# Substitutions in a nanobody modelled against a FeoA domain-containing protein

The starting design is a 123-residue nanobody (VHH) that meets its target, a FeoA domain-containing protein from Bacteroidota, with its framework and its three complementarity-determining loops (CDRs). Every structure and outcome described here is computed, not measured.

Target sequence: MKSAAQLKKRESSIIDSLPEGPLCVKLMEMGCLPGEPIRLLYRAPLGDPLCFEVSGYTLILRKSEAAQIRLVE

Starting design: QVQLVESGGGLAQAGGSLRLSCAASGRTSGIHAMAWFRQPPGKEREFVAAGRWNGGSTYYADSVKGRFTISRDNAKNTVYLQMNSLKPEDTAVYYCAALWRDYSRPPPFFLYWGQGTQVTVSS

Structure prediction before any mutation:
């Protein structure tokens, strides 16, 4: 299954599911919901964190957090 | 601001059904999505279901998929959680949440919470 951490630079996809637990609440408060488009803008030089665009604004996530966002293929 | 009031909680037998309601009032035109969370006794609050306010995509936690359905009545600004095939492990305080968006600025999202409704499922 593809996750947000596997997106290529400037690649977009649609969020399919969110992780369980407190991270789900954090992600929803940042505008990440199933059905929302998400696009990787860039990775920091060491590959972590990752910078995404969701709903027209920028979202920075640790690679471990982004790996828990599943995408529609 | 948005106010959320849950109702429909109570006692159910295992295998039974309940329908929860969440009535939204106030500045409801800013609602982007609605969600249900639950907090089982002695545990952290966990996600149950979500749906876009416009009636688009829905999403369910694996533990409730196929048993629970989120739906909406636009005329009443009300979201429902239909809970079928209830299990004792569904016992929790159920919270309604609204993801609210201010269209007059860069899209900040705010999550408003209801006060919760108790659901108890006996064996």
């Amino acid at each position: 299954m593809k996750s947000a951490a596997q997106l290529k630079k400037r690649e977009s996809s649609i969020i399919d599911s969110l992780p369980e637990g407190p991270l789900c609440v954090k992600l929803m408060e940042m505008g990440c919901l199933p059905g929302e488009p998400i696009r990787l803008l860039y990775r920091a030089p060491l590959g972590d964190p990752l910078c995404f665009e969701v709903s027209g604004y920028t979202l920075i996530l640790r690679k471990s957090e982004a790996a828990q966002i599943r995408l529609v293929e | 601001q948005v106010q959320l009031v849950e109702s429909g909680g109570g006692l159910a037998q295992a295998g039974g059904s309940l329908r929860l309601s969440c009535a939204a009032s106030g500045r409801t035109s800013g609602i982007h999505a609605m969600a249900w969370f639950r907090q089982p006794p002695g545990k952290e609050r966990e996600f149950v279901a979500a749906g876009r306010w416009n009636g688009g995509s829905t999403y369910y936690a694996d533990s409730v998929k196929g048993r629970f359905t989120i739906s909406r009545d636009n005329a009443k600004n009300t979201v429902y959680l239909q809970m079928n095939s209830l299990k004792p492990e569904d016992t929790a305080v159920y919270y309604c949440a609204a993801l609210w968006r201010d269209y007059s600025r860069p899209p900040p999202f705010f999550l408003y919470w209801g006060q919760g409704t108790q659901v108890t499922v006996s064996s």

Numbering is sequential along each chain, not by an antibody scheme. Residues belong to the binder unless marked as the target's.

Framework Phe37 and Phe47 cover target Cys24, Val25 and Met28, which are helical. From CDR3, Leu99 rests on target Leu33, while Phe109 and Leu111 flank target Glu29. In CDR2, Tyr59 lies against target Ser17 and Pro34, and Arg52 forms a salt bridge with target Glu36, to which CDR1 His32 also hydrogen-bonds. Each design is made from, and compared with, the best so far, called the template.

## Asn57, Trp59, Phe99 and Pro109

Asparagine stands in place of Ser57, which grazes target Pro34, and tryptophan in place of neighbouring Tyr59. Phenylalanine replaces Leu99 over target Leu33, and proline replaces Phe109, which contacts target Glu29, Gly31 and Ser55. The design ranks about level, so the template stays. Trp59 keeps target Pro34, Phe99 spreads over target Met28, Gly31 and Leu33, and Pro109 moves to target Tyr57. Gains and losses may cancel.

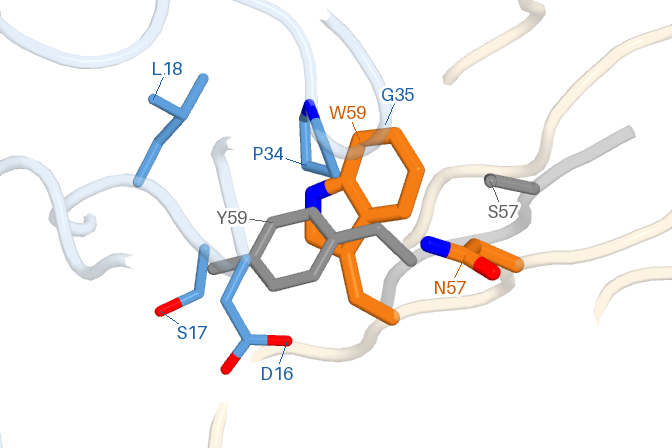
Trp59 and Asn57 near target Ser17, Pro34 and Gly35, with old side chains gray, new ones orange and target residues blue. Each close-up shows one of several predicted models, with close polar atoms joined by dashes; a bond that most other predictions lack is treated as absent in the text.

## Tyr109

Tyrosine goes in place of Phe109, the CDR3 ring on target Glu29, Gly31 and Ser55. The predicted effect is neutral, and the template is unchanged. Tyr109 lies against target Gly31 and Tyr57, and Asp62 gains a salt bridge with target Arg70. The added hydroxyl seems tolerated but brings no advantage.

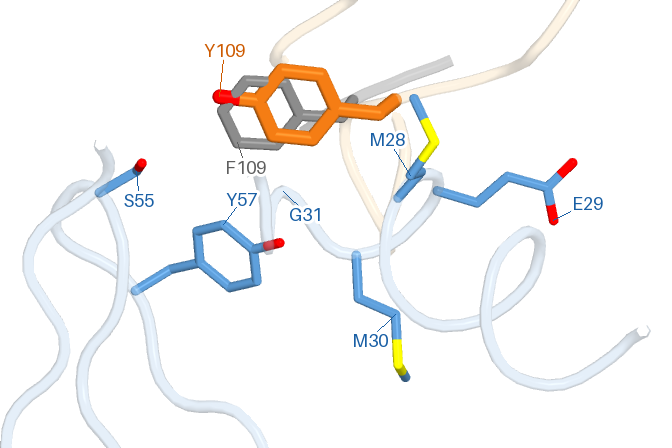
Tyrosine in place of Phe109, near target Glu29, Gly31 and Tyr57.

## Leu33 and Arg107

Leucine is put in place of CDR1 Ala33, which only brushes target Leu33, and arginine in place of CDR3 Pro107, which has no consistent contact. This design ranks far better and becomes the template. The new leucine packs against target Leu33, while Arg107 just reaches target Glu29. Elsewhere, Phe47 forms a main-chain hydrogen bond with target Glu20, Tyr59 bonds to the backbone of target Pro34, and Glu44 meets target Pro22. Fuller hydrophobic packing and a positive charge near an acidic residue could both help, but their contributions cannot be separated.

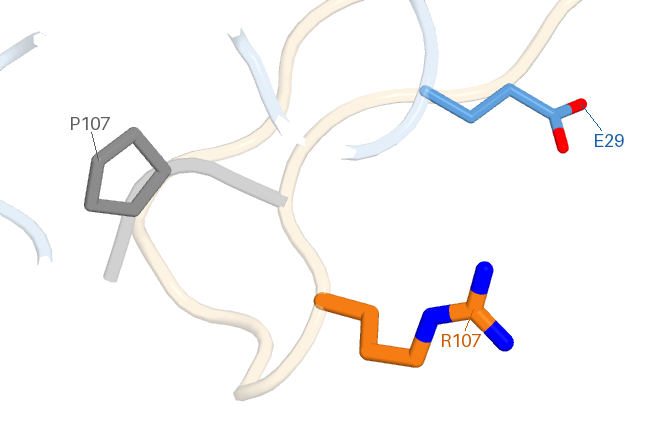
Arginine in place of Pro107 near target Glu29, with the old binder laid onto the new pose.

## Ala33, Gly99, Gly103 and Tyr110

Alanine returns in place of Leu33 and glycine replaces Leu99; both leucines contact target Leu33, and Leu99 also reaches target Met28. Glycine replaces Tyr103 and tyrosine Phe110, which skim target Tyr57 and Glu29 respectively. The result ranks far worse, with no reliable placement on the target. Removing both leucines probably leaves the hydrophobic patch uncovered.

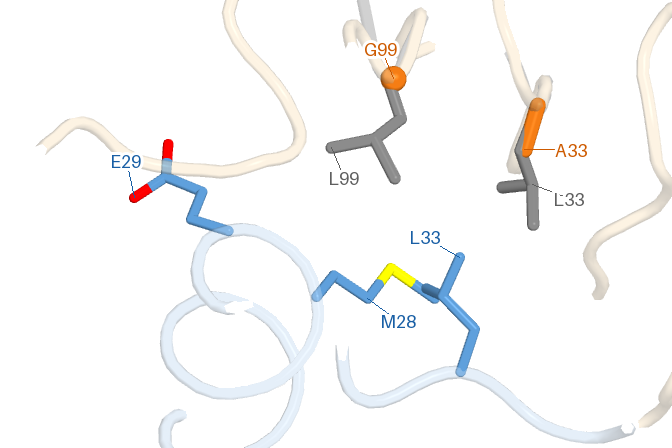
Gly99 and Ala33 near target Met28 and Leu33, with the variant laid onto the earlier pose.

## Phe52, Glu59, Pro109 and Gly111

Phenylalanine takes the place of Arg52, the partner of target Glu36, and glutamate that of Tyr59, on target Pro34. Proline replaces Phe109, on target Glu29 and Gly31, and glycine replaces Leu111, on target Val25 and Glu29. The predicted effect is strongly negative, and no dependable pose emerges. Losing a salt bridge along with several packing side chains is a plausible cause.

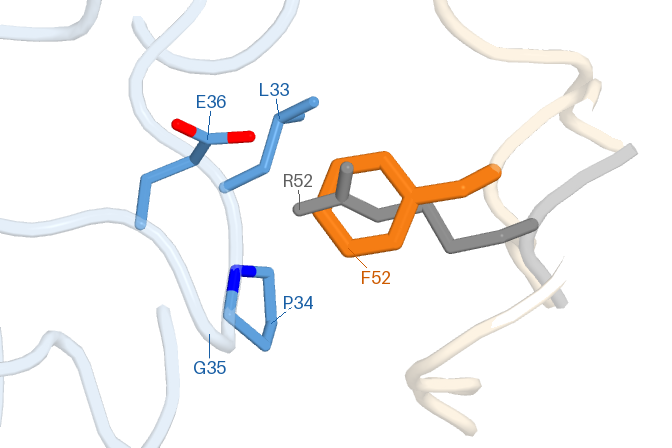
Phenylalanine in place of Arg52, near target Pro34 and Glu36.

## His107 and Trp111

Histidine appears in place of Arg107, at the edge of target Glu29, and tryptophan in place of Leu111, which covers target Val25 and makes a backbone hydrogen bond to target Glu29. The pair ranks far worse. His107 finds no stable partner, and Trp111 sits on target Met28 and Glu29, without Val25 or the hydrogen bond. The bonds from Phe47 to target Glu20 and from Arg52 to target Pro34 also disappear, suggesting that the bulky indole may disturb how the binder sits.

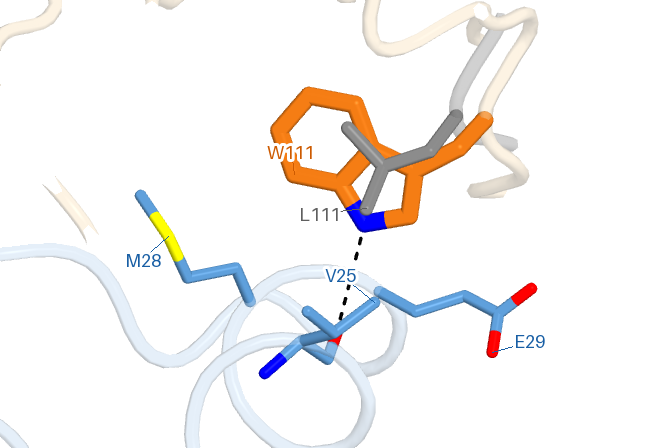
Tryptophan in place of Leu111, near target Val25, Met28 and Glu29.

## Leu52 and Gln99

Here leucine is in place of Arg52, which bonds to target Pro34 and Glu36, and glutamine in place of Leu99, on target Met28 and Leu33. The design ranks far worse and cannot be positioned with confidence. Both substitutions appear mismatched: leucine cannot pair with a carboxylate, and glutamine brings a polar amide to a hydrophobic surface.

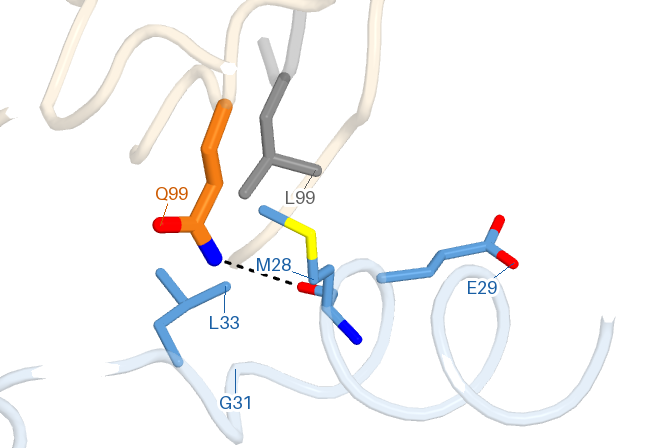
Glutamine in place of Leu99, near target Met28 and Leu33.

## Leu109 and Asp111

Leucine is used in place of Phe109, on target Glu29 and Gly31, and aspartate in place of Leu111, on target Val25 and Glu29. The predicted effect is markedly negative, leaving the pose uncertain. Aspartate would put a charge against target Val25 and close to the like-charged target Glu29, though the lost ring may also matter.

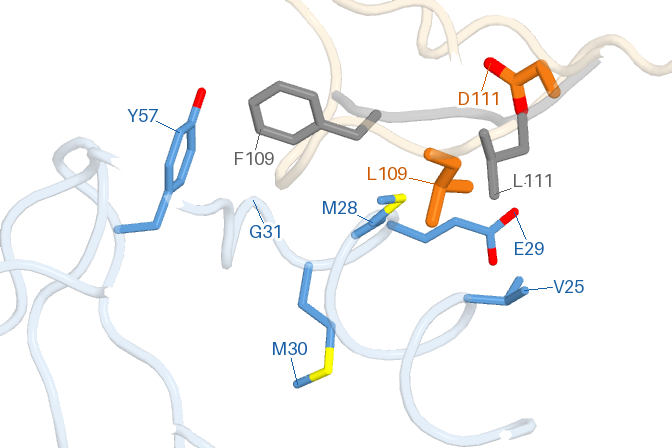
Leu109 and Asp111 near target Val25, Glu29 and Gly31, with the variant laid onto the earlier pose.

## Glu32, Phe59, Tyr104 and Glu110

Glutamate goes in place of both His32, now only grazing target Leu33 and Glu36, and Phe110, which skims target Glu29. Phenylalanine replaces Tyr59, which packs and hydrogen-bonds at target Pro34, and tyrosine replaces CDR3 Ser104, which has no regular contact. The design ranks better, and all four substitutions enter the template. Phe59 keeps the packing without the hydrogen bond, Glu110 stays marginal, and Glu32 and Tyr104 have no steady partners. These contacts do not explain the gain.

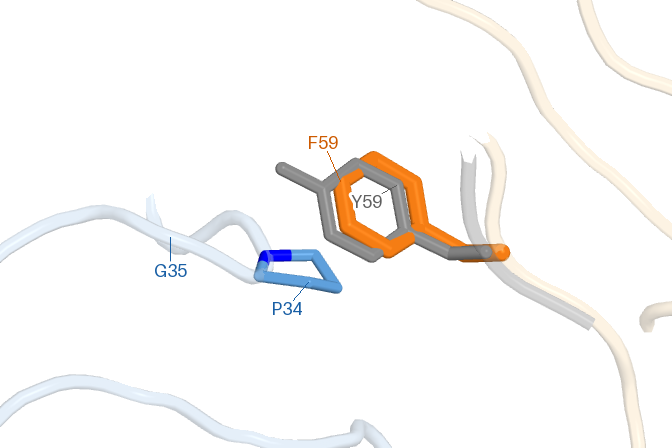
Phenylalanine in place of Tyr59, near target Pro34 and Gly35.

## Ile59, Met99, Ile107 and Tyr111

Isoleucine stands in place of Phe59, on target Pro34, and of Arg107, now on target Tyr57. Methionine replaces Leu99, on target Met28, Glu29 and Leu33, and tyrosine replaces Leu111, on target Val25 and Glu29. This combination ranks far worse and yields no trustworthy pose. The new side chains are largely hydrophobic, so shape, and perhaps the lost charge, seem to count as well.

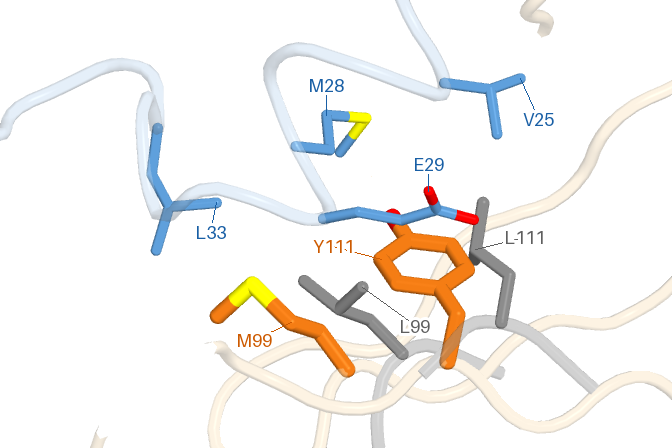
Tyr111 and Met99 near target Val25, Met28, Glu29 and Leu33.

## Ile33, Asp52, Ser99 and Arg109

Three residues touching target Leu33 change, with isoleucine in place of Leu33, aspartate in place of Arg52 and serine in place of Leu99. Arginine replaces Phe109, whose main chain now bonds to target Glu29. The predicted effect is strongly negative, and the binder shifts. Asp52 loses contact, Ser99 retains little, and Arg109 takes over the salt bridge with target Glu36. Phe37 leaves target Val25 and Phe47 leaves target Glu20, so the new ion pair apparently cannot make up for the lost packing.

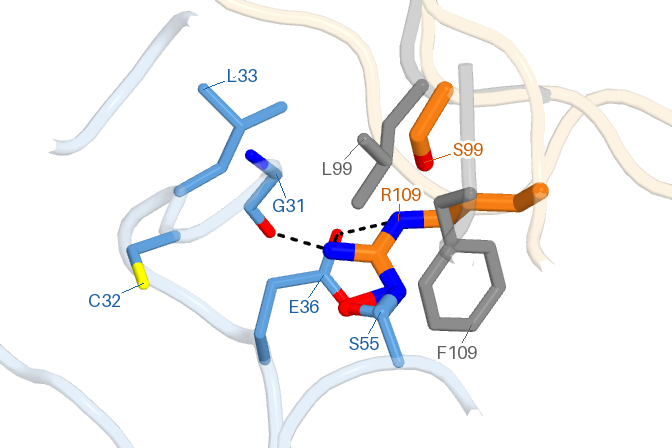
Arg109 and Ser99 near target Leu33, Glu36 and Ser55, with the old binder laid onto the new pose.

## Gly107

The only substitution is glycine in place of Arg107, which lies against target Tyr57. It ranks worse. Gly107 makes a backbone hydrogen bond to that tyrosine but has no side chain to pack with. Arginine therefore appears to contribute through its bulk or charge, or by keeping the loop less flexible.

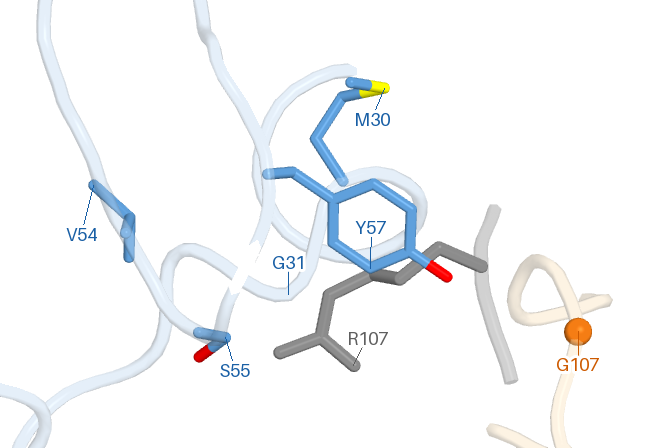
Glycine in place of Arg107, near target Met30 and Tyr57.

## Thr99 and Arg108

Threonine is put in place of Leu99, on target Met28, Glu29 and Leu33, and arginine in place of Pro108, which lightly touches target Glu29 and Met30. The design ranks far worse. Thr99 retains only target Leu33, Arg108 finds no lasting partner, and the pose moves, taking Phe47 off target Glu20 and Met28 and bringing Glu32 near the like-charged target Glu36. Shorter reach at 99 and a less rigid CDR3 may both contribute.

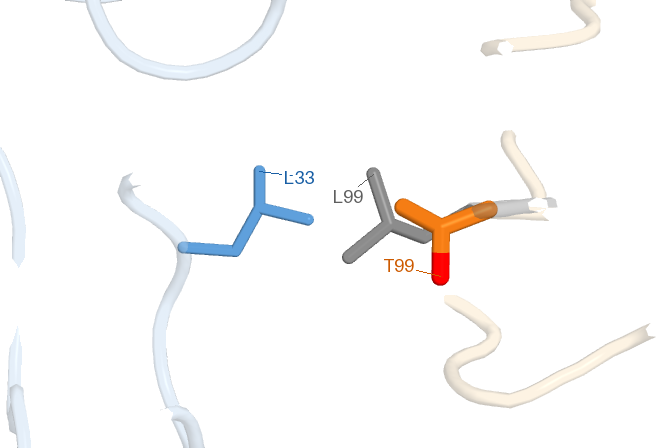
Threonine in place of Leu99 near target Leu33, with the old binder laid onto the new pose.

## Tyr32, Tyr59, Gly99 and Pro109

Tyrosine goes in place of Glu32, which lacks a steady contact, and of Phe59, on target Pro34. Glycine replaces Leu99, on target Met28, Glu29 and Leu33, and proline replaces Phe109, on target Glu29 and Gly31. The predicted effect is heavily negative, with no convincing pose. Pro109 was tolerated earlier alongside a large residue at 99, so the missing side chain there is a likely factor.

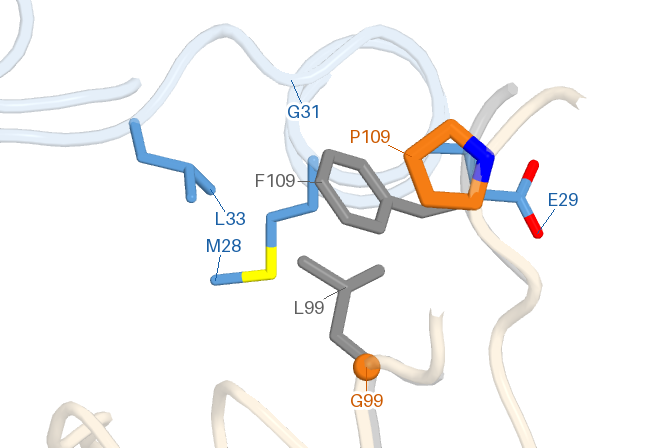
Pro109 and Gly99 near target Met28, Glu29, Gly31 and Leu33, with the variant laid onto the earlier pose.

## Ser54

Serine sits in place of Asn54, a CDR2 residue without consistent target contact. The ranking is essentially unchanged, and the template keeps asparagine. Ser54 has no partner either, as might be expected of a small polar exchange outside the interface.

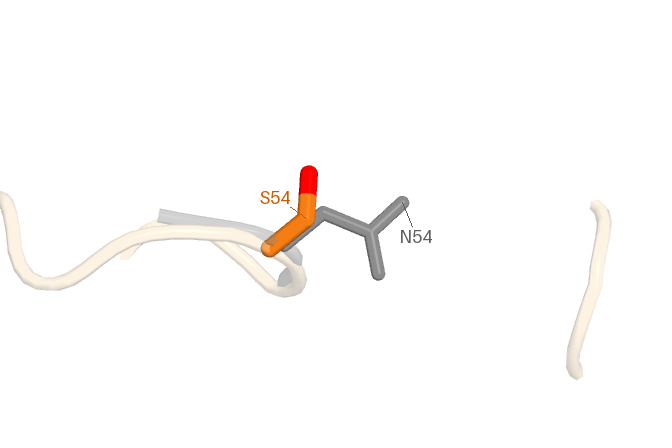
Serine in place of Asn54, with no target residue close enough to draw.

## Tyr100

Tyrosine is introduced in place of Trp100, a CDR3 residue with no regular target contact. The predicted effect is positive, and this design becomes the template. Tyr100 also stays off the target, but Arg107 now forms a salt bridge with target Glu29, Ser63 gains a backbone hydrogen bond to target Glu20, and Asp62 no longer crowds that glutamate. The benefit is presumably indirect, perhaps through the way CDR3 settles.

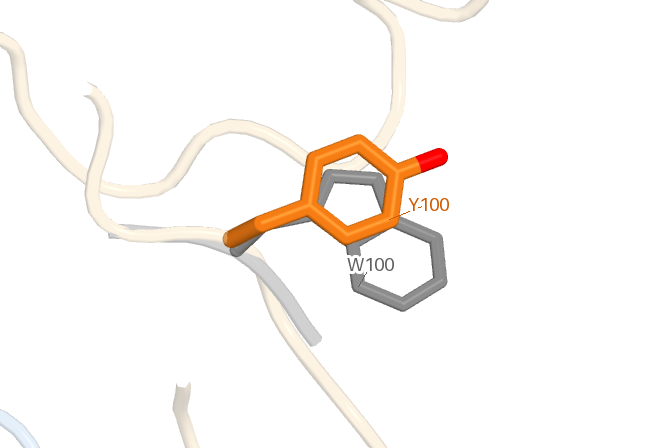
Tyrosine in place of Trp100, with no target residue close enough to draw.

## Val52 and Gln106

Valine takes the place of Arg52, which engages target Leu33, Pro34 and Glu36, and glutamine that of Pro106, which brushes target Tyr57. The design ranks worse. Neither new residue holds a contact, Ser63 loses its backbone bond to target Glu20, and Asp62 again approaches that residue. Loss of arginine's reach and charge is the likeliest cause, although the proline may matter too.

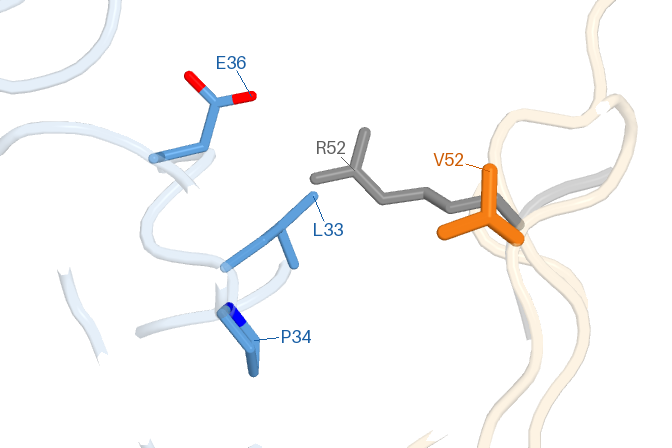
Valine in place of Arg52, near target Leu33, Pro34 and Glu36.

## Asn59, Ile106, Leu109 and Asp110

Asparagine is in place of Phe59, on target Pro34, and leucine in place of Phe109, on target Glu29 and Gly31. Isoleucine replaces Pro106 and aspartate Glu110, which skim target Tyr57 and Glu29 respectively. The result ranks far worse, and its placement is unresolved. Removing both aromatic rings probably costs too much packing.

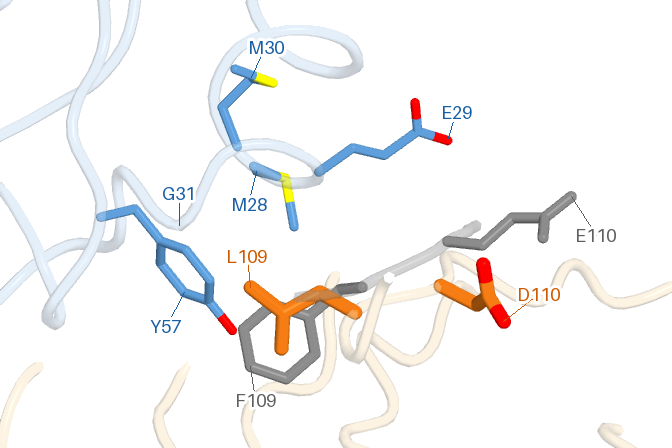
Leu109 and Asp110 near target Glu29, Gly31 and Tyr57.

## Tyr59 and Lys108

Tyrosine returns in place of Phe59, on target Pro34, and lysine replaces Pro108, now packed against target Glu29, Met30 and Tyr57. The predicted effect is negative. Tyr59 regains its hydrogen bond to the backbone of target Pro34, but Lys108 makes no stable contact, and Leu99 loses target Glu29. As with Arg108, a long basic side chain seems a poor substitute for proline, though the hydroxyl at 59 may share the blame.

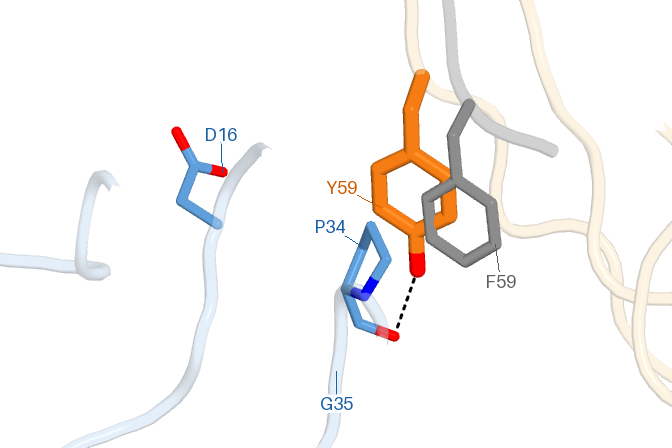
Tyrosine in place of Phe59, near target Asp16, Pro34 and Gly35.

## The final design

The best design is the template that introduced Tyr100, and it also carries Glu32, Leu33, Phe59, Tyr104, Arg107 and Glu110. It ranks far better than the start, with moderate confidence in its predicted interface.

Final sequence: QVQLVESGGGLAQAGGSLRLSCAASGRTSGIELMAWFRQPPGKEREFVAAGRWNGGSTFYADSVKGRFTISRDNAKNTVYLQMNSLKPEDTAVYYCAALYRDYYRPRPFELYWGQGTQVTVSS

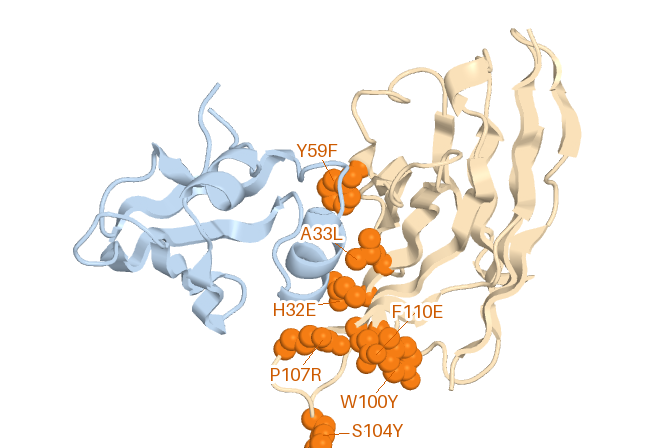
The final complex, with the target pale blue, the binder pale orange and side chains that differ from the start as orange spheres.

## What the predictions favor against this target

The predictions favor hydrophobic cover for target Cys24, Val25, Met28 and Leu33, supplied by Phe37, Phe47, Leu99, Leu111 and Trp113. Position 99 suits leucine, with phenylalanine tolerated in one combination, and position 111 suits leucine. Leucine at 33 accompanies the largest gain, although it is not among the final contacts. An aromatic ring at 59 suits target Pro34, while Pro108 and Phe109 fit around target Glu29, Met30, Gly31 and Tyr57.

Around this patch, the favored charges are complementary: Arg52 with target Glu36, Arg107 with target Glu29, and Asp62 with target Arg70. Phe47, Asp62 and Ser63 hydrogen-bond to target Glu20. Like charges remain between Glu46 and target Glu20, and between Lys65 and target Arg70.

The predictions argue against small or polar residues at 99, replacing Leu111 or Arg52, glycine at 107, and basic residues at 108. Most of this evidence comes from combined substitutions; of these changes, only Gly107 is tested alone. Tyr100 suggests that a residue off the interface can still improve the modelled fit.